# Mutating a nanobody against a DksA/TraR zinc finger protein

A helical lysine stood out in the modelled binding site, touched by four residues of the starting nanobody's CDR3. It belongs to the target, a DksA/TraR C4-type zinc finger domain-containing protein from Campylobacterales. All structures and binding changes here were computed by a predictive model, and none was measured.

Target sequence: MYKKEQLSIQTQLTQELAFVNAYIDKVESYSAITAPESSLGTILSEQTPSDLELKRSYVKKRKLLLFLGKLPDVKSFLCTSCKEIIDLERLLLMPKASYCTTCASN

Starting nanobody sequence: QVQLQESGGGLVQAGGSLRLSCTASGRTLSTYAVGWFRQAPGKDREFVAAISWSGRYTDNAGSVKGRFTISRDNAKNTVYLQMNSLKPEDTAVYYCAADELTFDRSGEDLDYWGQGTQVTVSS

Predicted complex (target, then binder):
């Protein structure tokens, strides 16, 4: 029962990780190829929007890797009280949650 | 890029109510978890409440449970904190924060922060 739910969560997080890695690879490869090294100047600029998005992407990657590292231990996603799988949206809101919504309200 | 702006703060009598709003510009909040923190003078910043991107799940600090309600209206790109039965100890600067993936109560690694709005509760 919960093995199927674990596989669904793993698939969702793995897909998000793939999107994040693809974005990072694209931005870093494109910047390395197109960045000028000419004497027109070394331009030291404040962080651009793409630089901030890249930084946020690395943070998101770290968070995804932490969640994926917990998945082999299915108990990390079970409600301590009722033993049902805690919904993914709840776990994303509260990564340290040990109870599902119903049991947490007791 | 997202910019968060809080509003609705002010001076209110103990036992009164206020509703704070957090509105985003730049991008929609509909894929973001959003929450509120507060910081009173001389104290550490503390978690108040958070709401998941769909609004289906909420998390509240024990100190405000039953008095504060977080909600969202994705059509208006706004998250609300309804504060009832206010106490002088609720006096603080309230900050809105948003994150696309997780919302940690510590406030670490959250994507965006607002500038804050002052709430003062007099006895």
């Amino acid at each position: 029962m919960y093995k199927k739910e674990q596989l669904s969560i793993q698939t969702q997080l793995t897909q998000e990780l793939a999107f994040v890695n693809a974005y990072i690879d694209k931005v870093e490869s494109y910047s390395a190829i197109t960045a000028p090294e000419s004497s027109l100047g070394t331009i030291l600029s404040e962080q651009t929007p793409s630089d901030l998005e890249l930084k946020r992407s690395y943070v998101k990657k770290r968070k995804l890797l932490l969640f994926l590292g917990k998945l082999p231990d299915v108990k990390s996603f079970l409600c301590t009280s009722c033993k049902e799988i805690i919904d993914l949206e709840r776990l994303l809101l509260m990564p340290k949650a040990s109870y599902c919504t119903t049991c947490a309200s007791n | 890029q997202v910019q968060l702006q809080e509003s609705g703060g002010g001076l209110v009598q103990a036992g009164g109510s206020l509703r704070l709003s957090c509105t985003a510009s730049g991008r929609t909040l509909s894929t973001y978890a959003v929450g509120w923190f507060r910081q009173a003078p001389g104290k550490d910043r503390e978690f108040v409440a958070a709401i998941s991107w769909s609004g289906r799940y909420t998390d509240n600090a024990g100190s405000v449970k039953g008095r504060f309600t977080i909600s969202r209206d994705n059509a208006k790109n706004t998250v609300y904190l309804q504060m009832n039965s206010l106490k002088p100890e609720d006096t603080a600067v309230y900050y809105c924060a948003a994150d696309e993936l997780t919302f940690d109560r510590s406030g670490e690694d959250l994507d965006y922060w607002g500038q804050g709005t002052q709430v003062t509760v007099s006895s």

Numbering is sequential along each chain and follows no antibody scheme. The lysine, target K63, met binder D99, L101, T102 and D109. CDR3 also reached a hydrophobic patch formed by target L64, F67, L92 and P95, while CDR2 gathered around the acidic target residues D87 and E89. Each round mutated the current lead, initially the starting design.

## 1. F103→W

Once F103→W was introduced in CDR3, the predicted interaction persisted essentially unaltered, and the lead was kept. Tryptophan retained the backbone hydrogen bond to target L92 and added contact with target L93. However, binder L101 lost target K63 and L64, and binder T102 lost target P95, which may have offset the larger ring's added contact.

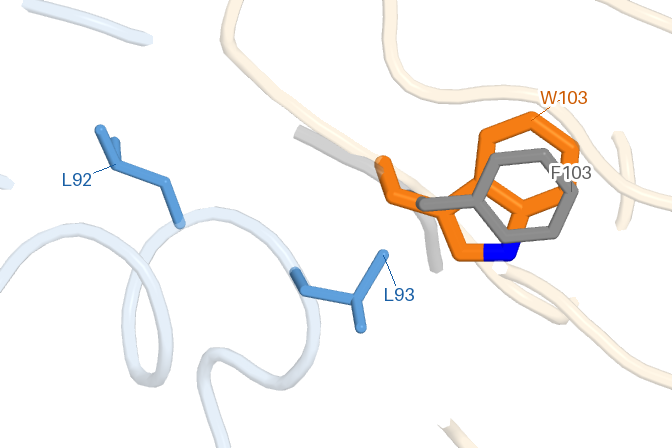
F103→W near target L92 and L93, with the old side chain gray, the new one orange and target residues blue. Dashes in these pictures mark polar contacts in a single prediction; the text follows the consensus of the predictions, so the two can differ.

## 2. A50→M/W53→T

Within CDR2, A50→M/W53→T sharply decreased predicted affinity. Binder A50 had only grazed target L93, and W53 had rested against target E89. The variant could not be placed reliably, so its contacts were unknown. Methionine may have crowded a small space, or threonine may have been too short to replace the ring.

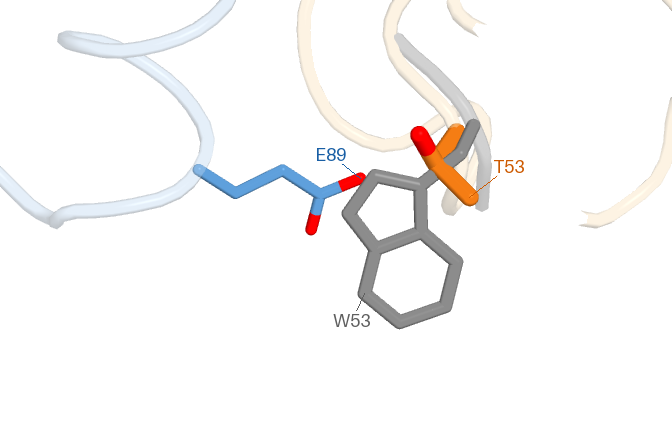
W53→T near target E89, with the variant laid onto the earlier design's pose.

## 3. S54→G/D109→N

Benchmarked against the current lead, S54→G/D109→N ranked lower for predicted binding, and its position on the target was uncertain. Glycine removed a CDR2 hydroxyl that had hydrogen-bonded to target E89. Asparagine removed a CDR3 charge that had formed a salt bridge with target R62. Either loss could have contributed.

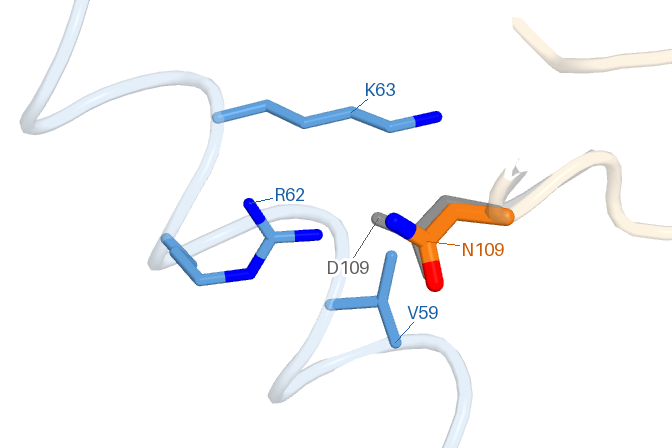
D109→N near target V59, R62 and K63, with the variant laid onto the earlier design's pose.

## 4. D99→E/L101→P/F103→W

Predicted affinity for D99→E/L101→P/F103→W fell steeply, and no dependable binding geometry emerged. Binder D99 had paired with target K63, and L101 had touched target K63, L64 and L92. Since F103→W alone was neutral and glutamate preserves the charge, proline was the likeliest cause, as its ring restricts the backbone and could have distorted CDR3.

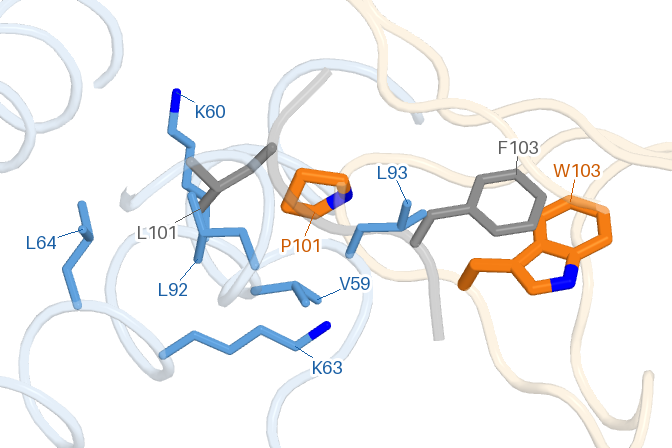
F103→W and L101→P near target V59, K60, K63, L64, L92 and L93.

## 5. S52→F/W53→G/Y112→F

The binder next received S52→F/W53→G/Y112→F, and the predicted outcome was a large decline. No trustworthy complex was obtained. Binder S52 had hydrogen-bonded to target E89 while touching L93, and phenylalanine offered bulk without a donor. Glycine also removed the neighboring ring from E89. These CDR2 changes seemed more disruptive than losing the hydroxyl of binder Y112 beside target R56, although none was isolated.

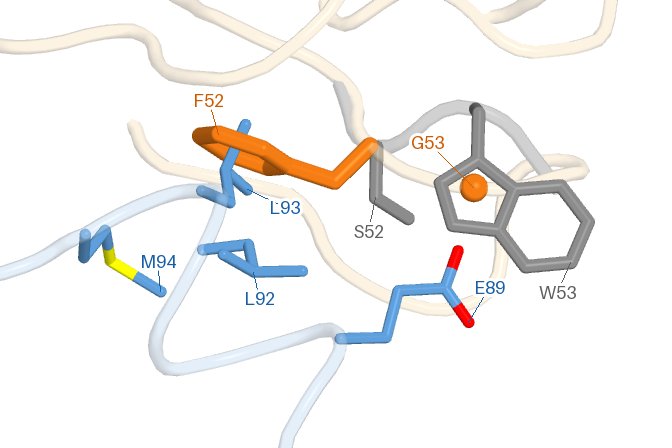
S52→F and W53→G near target E89, L92, L93 and M94, with the variant laid onto the earlier design's pose.

## 6. W53→R/T102→F/F103→A

Evaluation of W53→R/T102→F/F103→A returned a loss in predicted binding. Binder R53 only brushed target Q12 and E89. At position 102, the hydrogen bond to target K63 and contacts with F67, L92 and P95 gave way to contact with L93 alone. Binder A103 touched target K63 and lacked the backbone bond to L92. This suggested that moving the aromatic ring one position earlier had displaced the CDR3 tip.

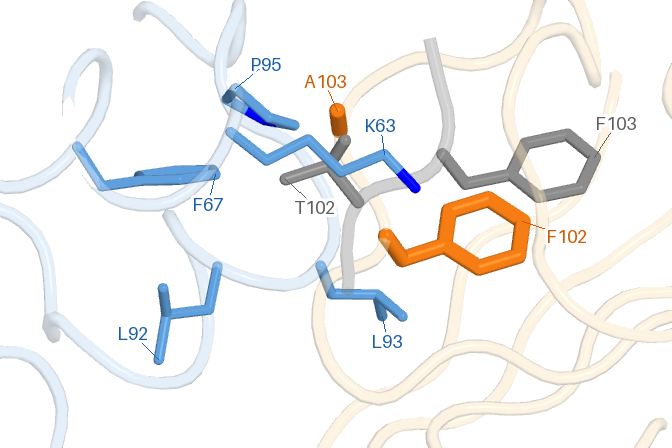
T102→F and F103→A near target K63, F67, L92, L93 and P95.

## 7. R56→K/L101→I

Once R56→K/L101→I was introduced, the predicted interaction strengthened, and this variant became the current lead. In CDR2, binder R56 had scarcely reached target E89, whereas lysine formed a salt bridge with target D87. Binder I101 kept target K63 and L64 and exchanged L92 for K60. Binder T102 gained a backbone hydrogen bond to target K63, and F103 gained contact with target L93. The new charge pair, a better-seated CDR3 or both could explain the gain.

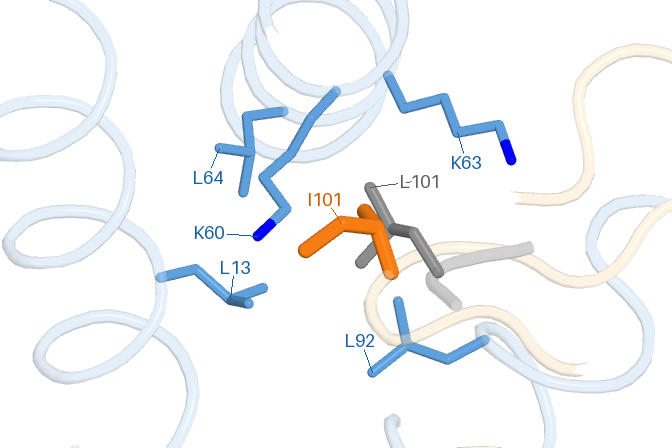
L101→I near target L13, K60, K63, L64 and L92.

## 8. W53→R

Within the new lead, W53→R increased predicted affinity and was carried forward. Tryptophan had lain against target E89 and L92. Arginine kept the E89 contact and hydrogen-bonded to target Q12, so a long, positive donor apparently suited this polar edge. Elsewhere, binder Q1 bonded to target E53 and binder D111 paired with target K60, while binder T102 lost target L92. The same mutation had appeared in round 6, where its partners or the earlier background probably masked its value.

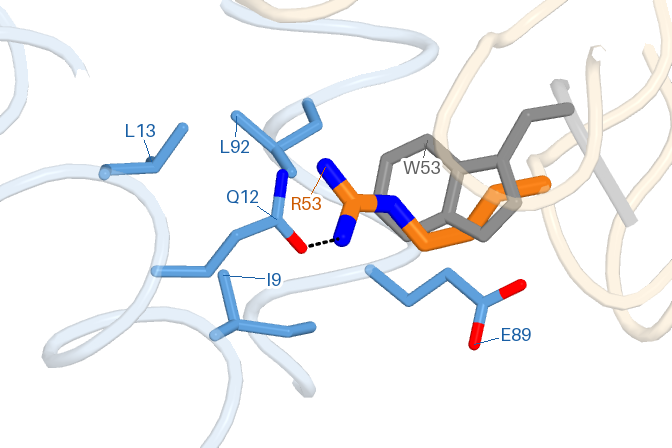
W53→R near target I9, Q12, L13, E89 and L92.

## 9. D99→E/I101→V/D111→A

Against the current lead, D99→E/I101→V/D111→A ranked higher for predicted binding and replaced it. The longer binder E99 kept the salt bridge to target K63 and also lay against that residue. Binder V101 preserved contact with target K60, K63 and L64. Binder A111 gave up salt bridges to target R56 and K60, instead touching R56 and bonding to it through the backbone. Binder E100 gained contact with target E16. A closer CDR3 fit may have outweighed the lost charge pairs, but no single mutation could be credited.

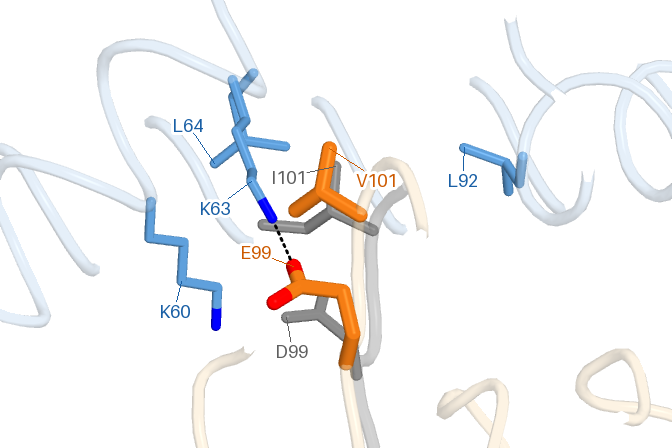
I101→V and D99→E near target K60, K63, L64 and L92.

## 10. T31→K/V101→L

Predicted affinity for T31→K/V101→L went down. In CDR1, threonine had touched target Q12, but lysine found no lasting partner, and binder R53 and E100 both lost their hydrogen bonds to Q12. Leucine reached the same three target residues as valine. The contacts therefore pointed toward disruption around Q12, without excluding a cost from leucine's shape.

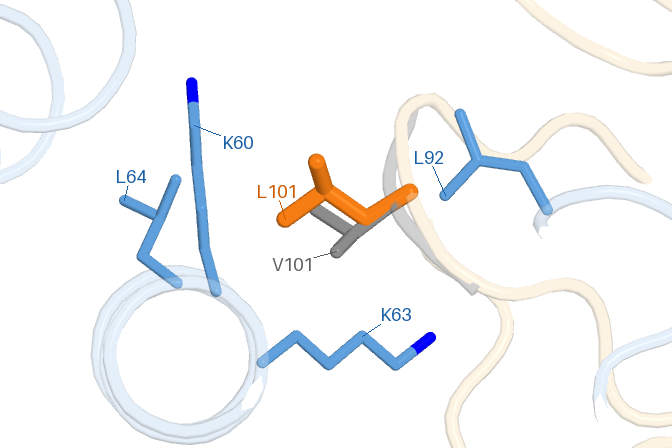
V101→L near target K60, K63, L64 and L92.

## 11. S54→N/G55→H

CDR2 was altered by S54→N/G55→H, with no appreciable change in predicted binding, and the lead was retained. Asparagine touched target E89 without serine's hydrogen bonds, and histidine made no consistent contact where glycine had skimmed E89. Binder S52 also lost its bond to E89, and binder T31 left target Q12. A new salt bridge from binder R53 to E89 may have compensated.

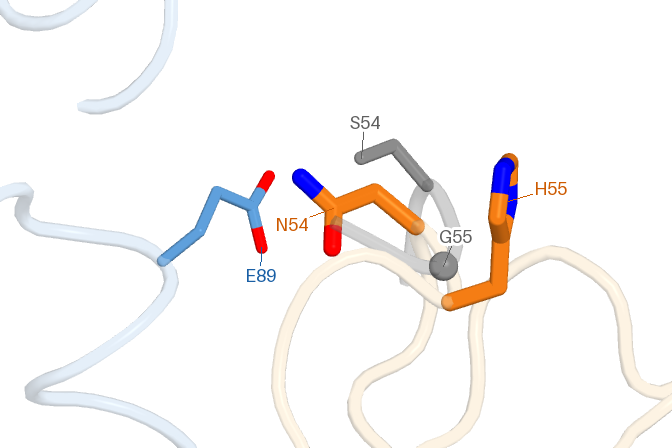
S54→N and G55→H near target E89.

## 12. S52→M/T102→I

Testing S52→M/T102→I gave a large predicted loss, with no credible placement on the target. Methionine could not reproduce the hydrogen bond from binder S52 to target E89. Isoleucine added bulk and removed a hydroxyl where binder T102 had fitted against target F67 and P95. Both positions had now been enlarged in two weaker variants, suggesting limited room, although neither had been tested alone.

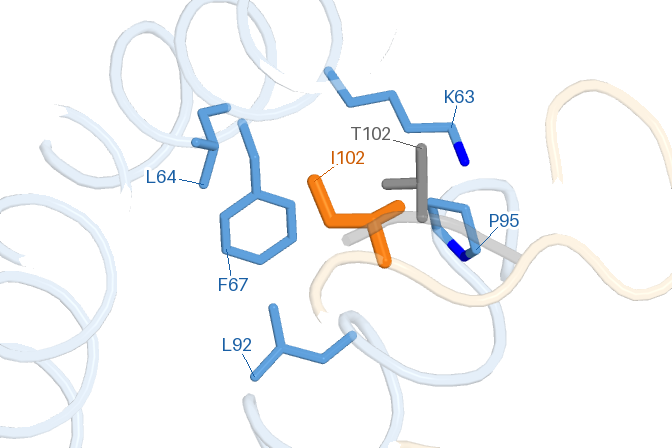
T102→I near target K63, L64, F67, L92 and P95.

## 13. R27→Y/T58→V/D109→W

Once R27→Y/T58→V/D109→W was introduced, the modelled interaction weakened greatly. Tyrosine removed a CDR1 positive charge from the vicinity of target K60 but made no persistent contact. Binder position 58 remained marginal to target L93 and M94. Binder W109 kept the V59 contact and backbone bond to K63 on the target but lost the R62 salt bridge. Binder T31 and E100 also lost target Q12, and binder R53 lost target E89. Together with round 3, this suggested that the charge at 109 mattered.

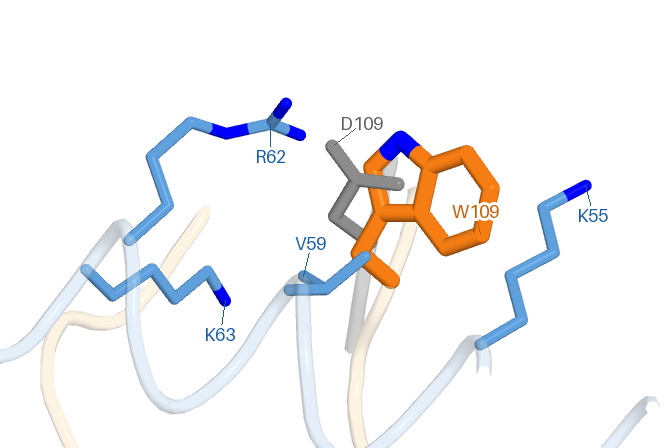
D109→W near target K55, V59, R62 and K63.

## 14. A111→G

Within CDR3, A111→G decreased predicted affinity. Glycine retained the backbone hydrogen bond to target R56 but lost alanine's close contact with it. Other contacts shifted: binder R53 paired with target E16 and binder T102 regained target L92, while binder T31 and E100 lost target Q12. The methyl group probably helped both by touching R56 and by limiting loop flexibility.

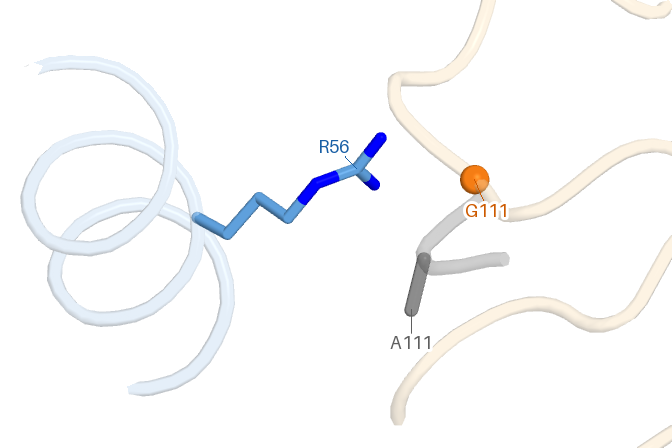
A111→G near target R56.

## 15. T58→M/T102→V/F103→V

Compared with the current lead, T58→M/T102→V/F103→V ranked far lower for predicted binding. Binder M58 stayed at the margin of target L93 and M94, and V103 kept both the L92 backbone bond and the L93 contact. Binder V102 still touched target F67 and P95 but lost the backbone bond to K63. Valine resembles threonine in shape, so the missing hydroxyl may have supported the loop. Binder T31 and R53 also lost contacts, but these changes did not clearly explain so large a drop.

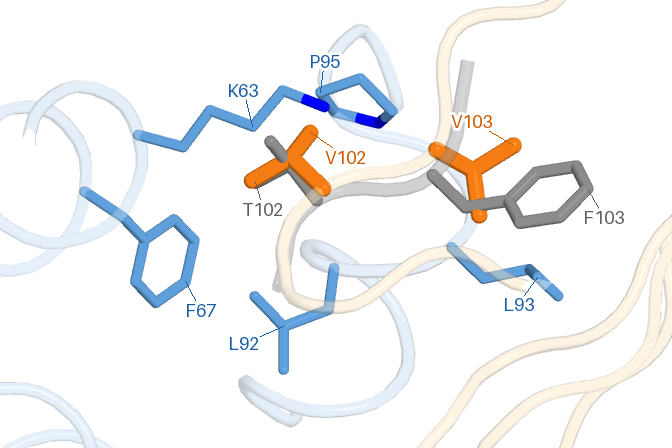
T102→V and F103→V near target K63, F67, L92, L93 and P95.

## 16. T31→L/F103→L/A111→Q

Predicted affinity for T31→L/F103→L/A111→Q dropped. Binder L31 lost target Q12, as lysine had in round 10, and the bond from binder E100 to Q12 disappeared. Binder L103 kept its backbone bond to target L92 but no longer reached L93. Binder Q111 preserved the interactions with target R56 and added V59. That addition apparently did not make up for the losses, which included contact between binder R53 and target E89.

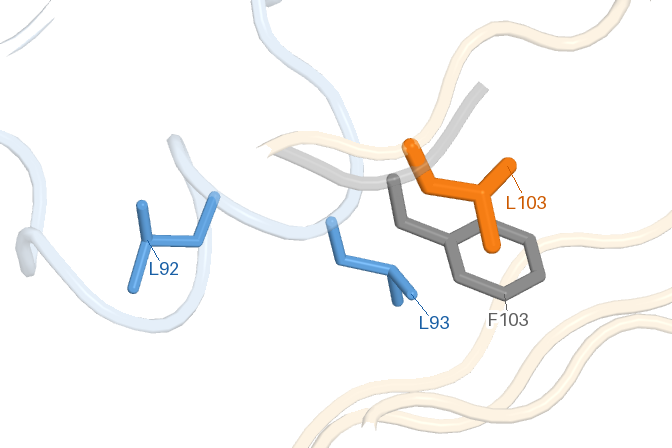
F103→L near target L92 and L93.

## 17. S54→N/V101→M/L110→V

With S54→N/V101→M/L110→V, the predicted outcome was a decline. Binder N54 and S52 again lost their hydrogen bonds to target E89. Methionine extended the contacts of position 101 to target L92, while binder V110 lost leucine's faint contact with target K63. Binder R27 and R53 formed salt bridges with target E53 and E16, respectively, but R53 also approached the positive target K60. Because S54→N had been tolerated in round 11, the CDR3 mutations were plausible causes, despite methionine's wider reach.

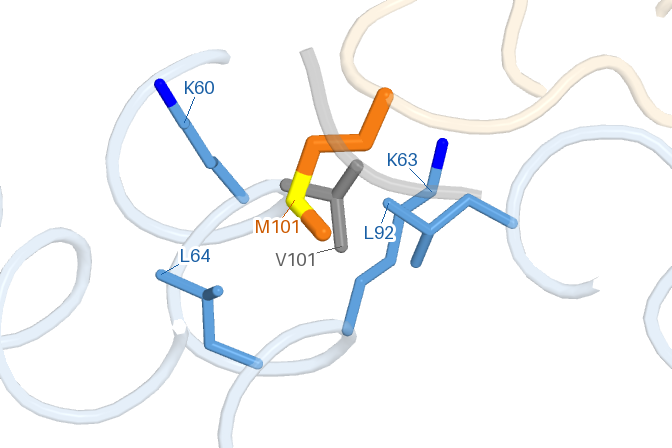
V101→M near target K60, K63, L64 and L92.

## 18. Y112→F

The verdict on Y112→F was neutral for predicted binding, and the lead was unchanged. Phenylalanine lay against target R56 as tyrosine had, suggesting that the ring supplied the contact and the hydroxyl added little.

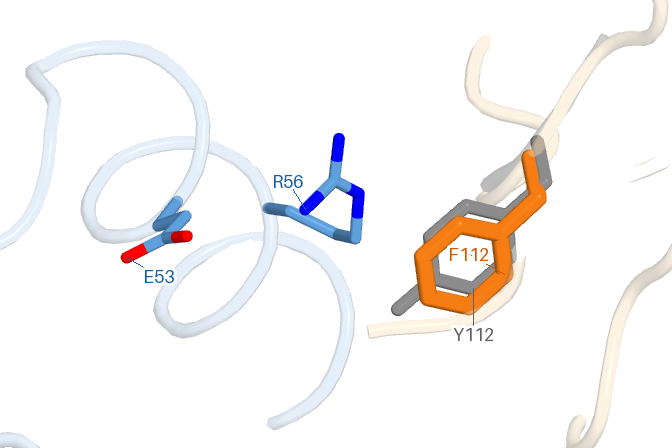
Y112→F near target E53 and R56.

## Final design and preferences of the target

The best design came from round 9. It carried W53→R, R56→K, D99→E, L101→V and D111→A relative to the start, ranked far higher for predicted binding, and had a confidently modelled interface.

Final nanobody sequence: QVQLQESGGGLVQAGGSLRLSCTASGRTLSTYAVGWFRQAPGKDREFVAAISRSGKYTDNAGSVKGRFTISRDNAKNTVYLQMNSLKPEDTAVYYCAAEEVTFDRSGEDLAYWGQGTQVTVSS

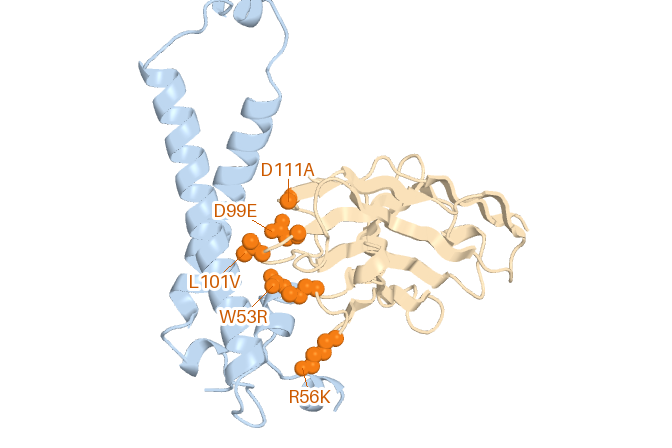
The final complex, with the target pale blue, the binder pale orange and side chains that differ from the start as orange spheres.

The predictions favored charge matching on two surfaces, although most supporting mutations were tested in combination. Against the target's basic helix, they favored acidic side chains at binder 99 and 109, paired with target K63 and R62, while binder E100 paired with target K60. On the acidic side, they favored lysine at binder 56 for target D87 and arginine at binder 53 between target E89 and Q12. Small hydroxyl-bearing residues at binder 52 and 54 bonded to E89, though 54 could accept asparagine. Binder Y57 remained against target D87, E89 and R90, but was never varied.

At the CDR3 tip, the predictions favored a compact branched hydrophobe at 101 against target K60, K63 and L64, threonine at 102 against target F67 and P95, and an aromatic residue at 103 with its backbone bonded to target L92. Beside target R56, alanine suited binder 111, and either tyrosine or phenylalanine suited 112. Threonine at binder 31 maintained contact with target Q12.

The clearest single change to avoid was glycine at 111. Weaker predicted binding also accompanied larger residues at binder 31, 50 and 52, glycine or threonine at 53, proline at 101, hydrophobic replacements at 102, nonaromatic residues at 103 and loss of the negative charge at 109.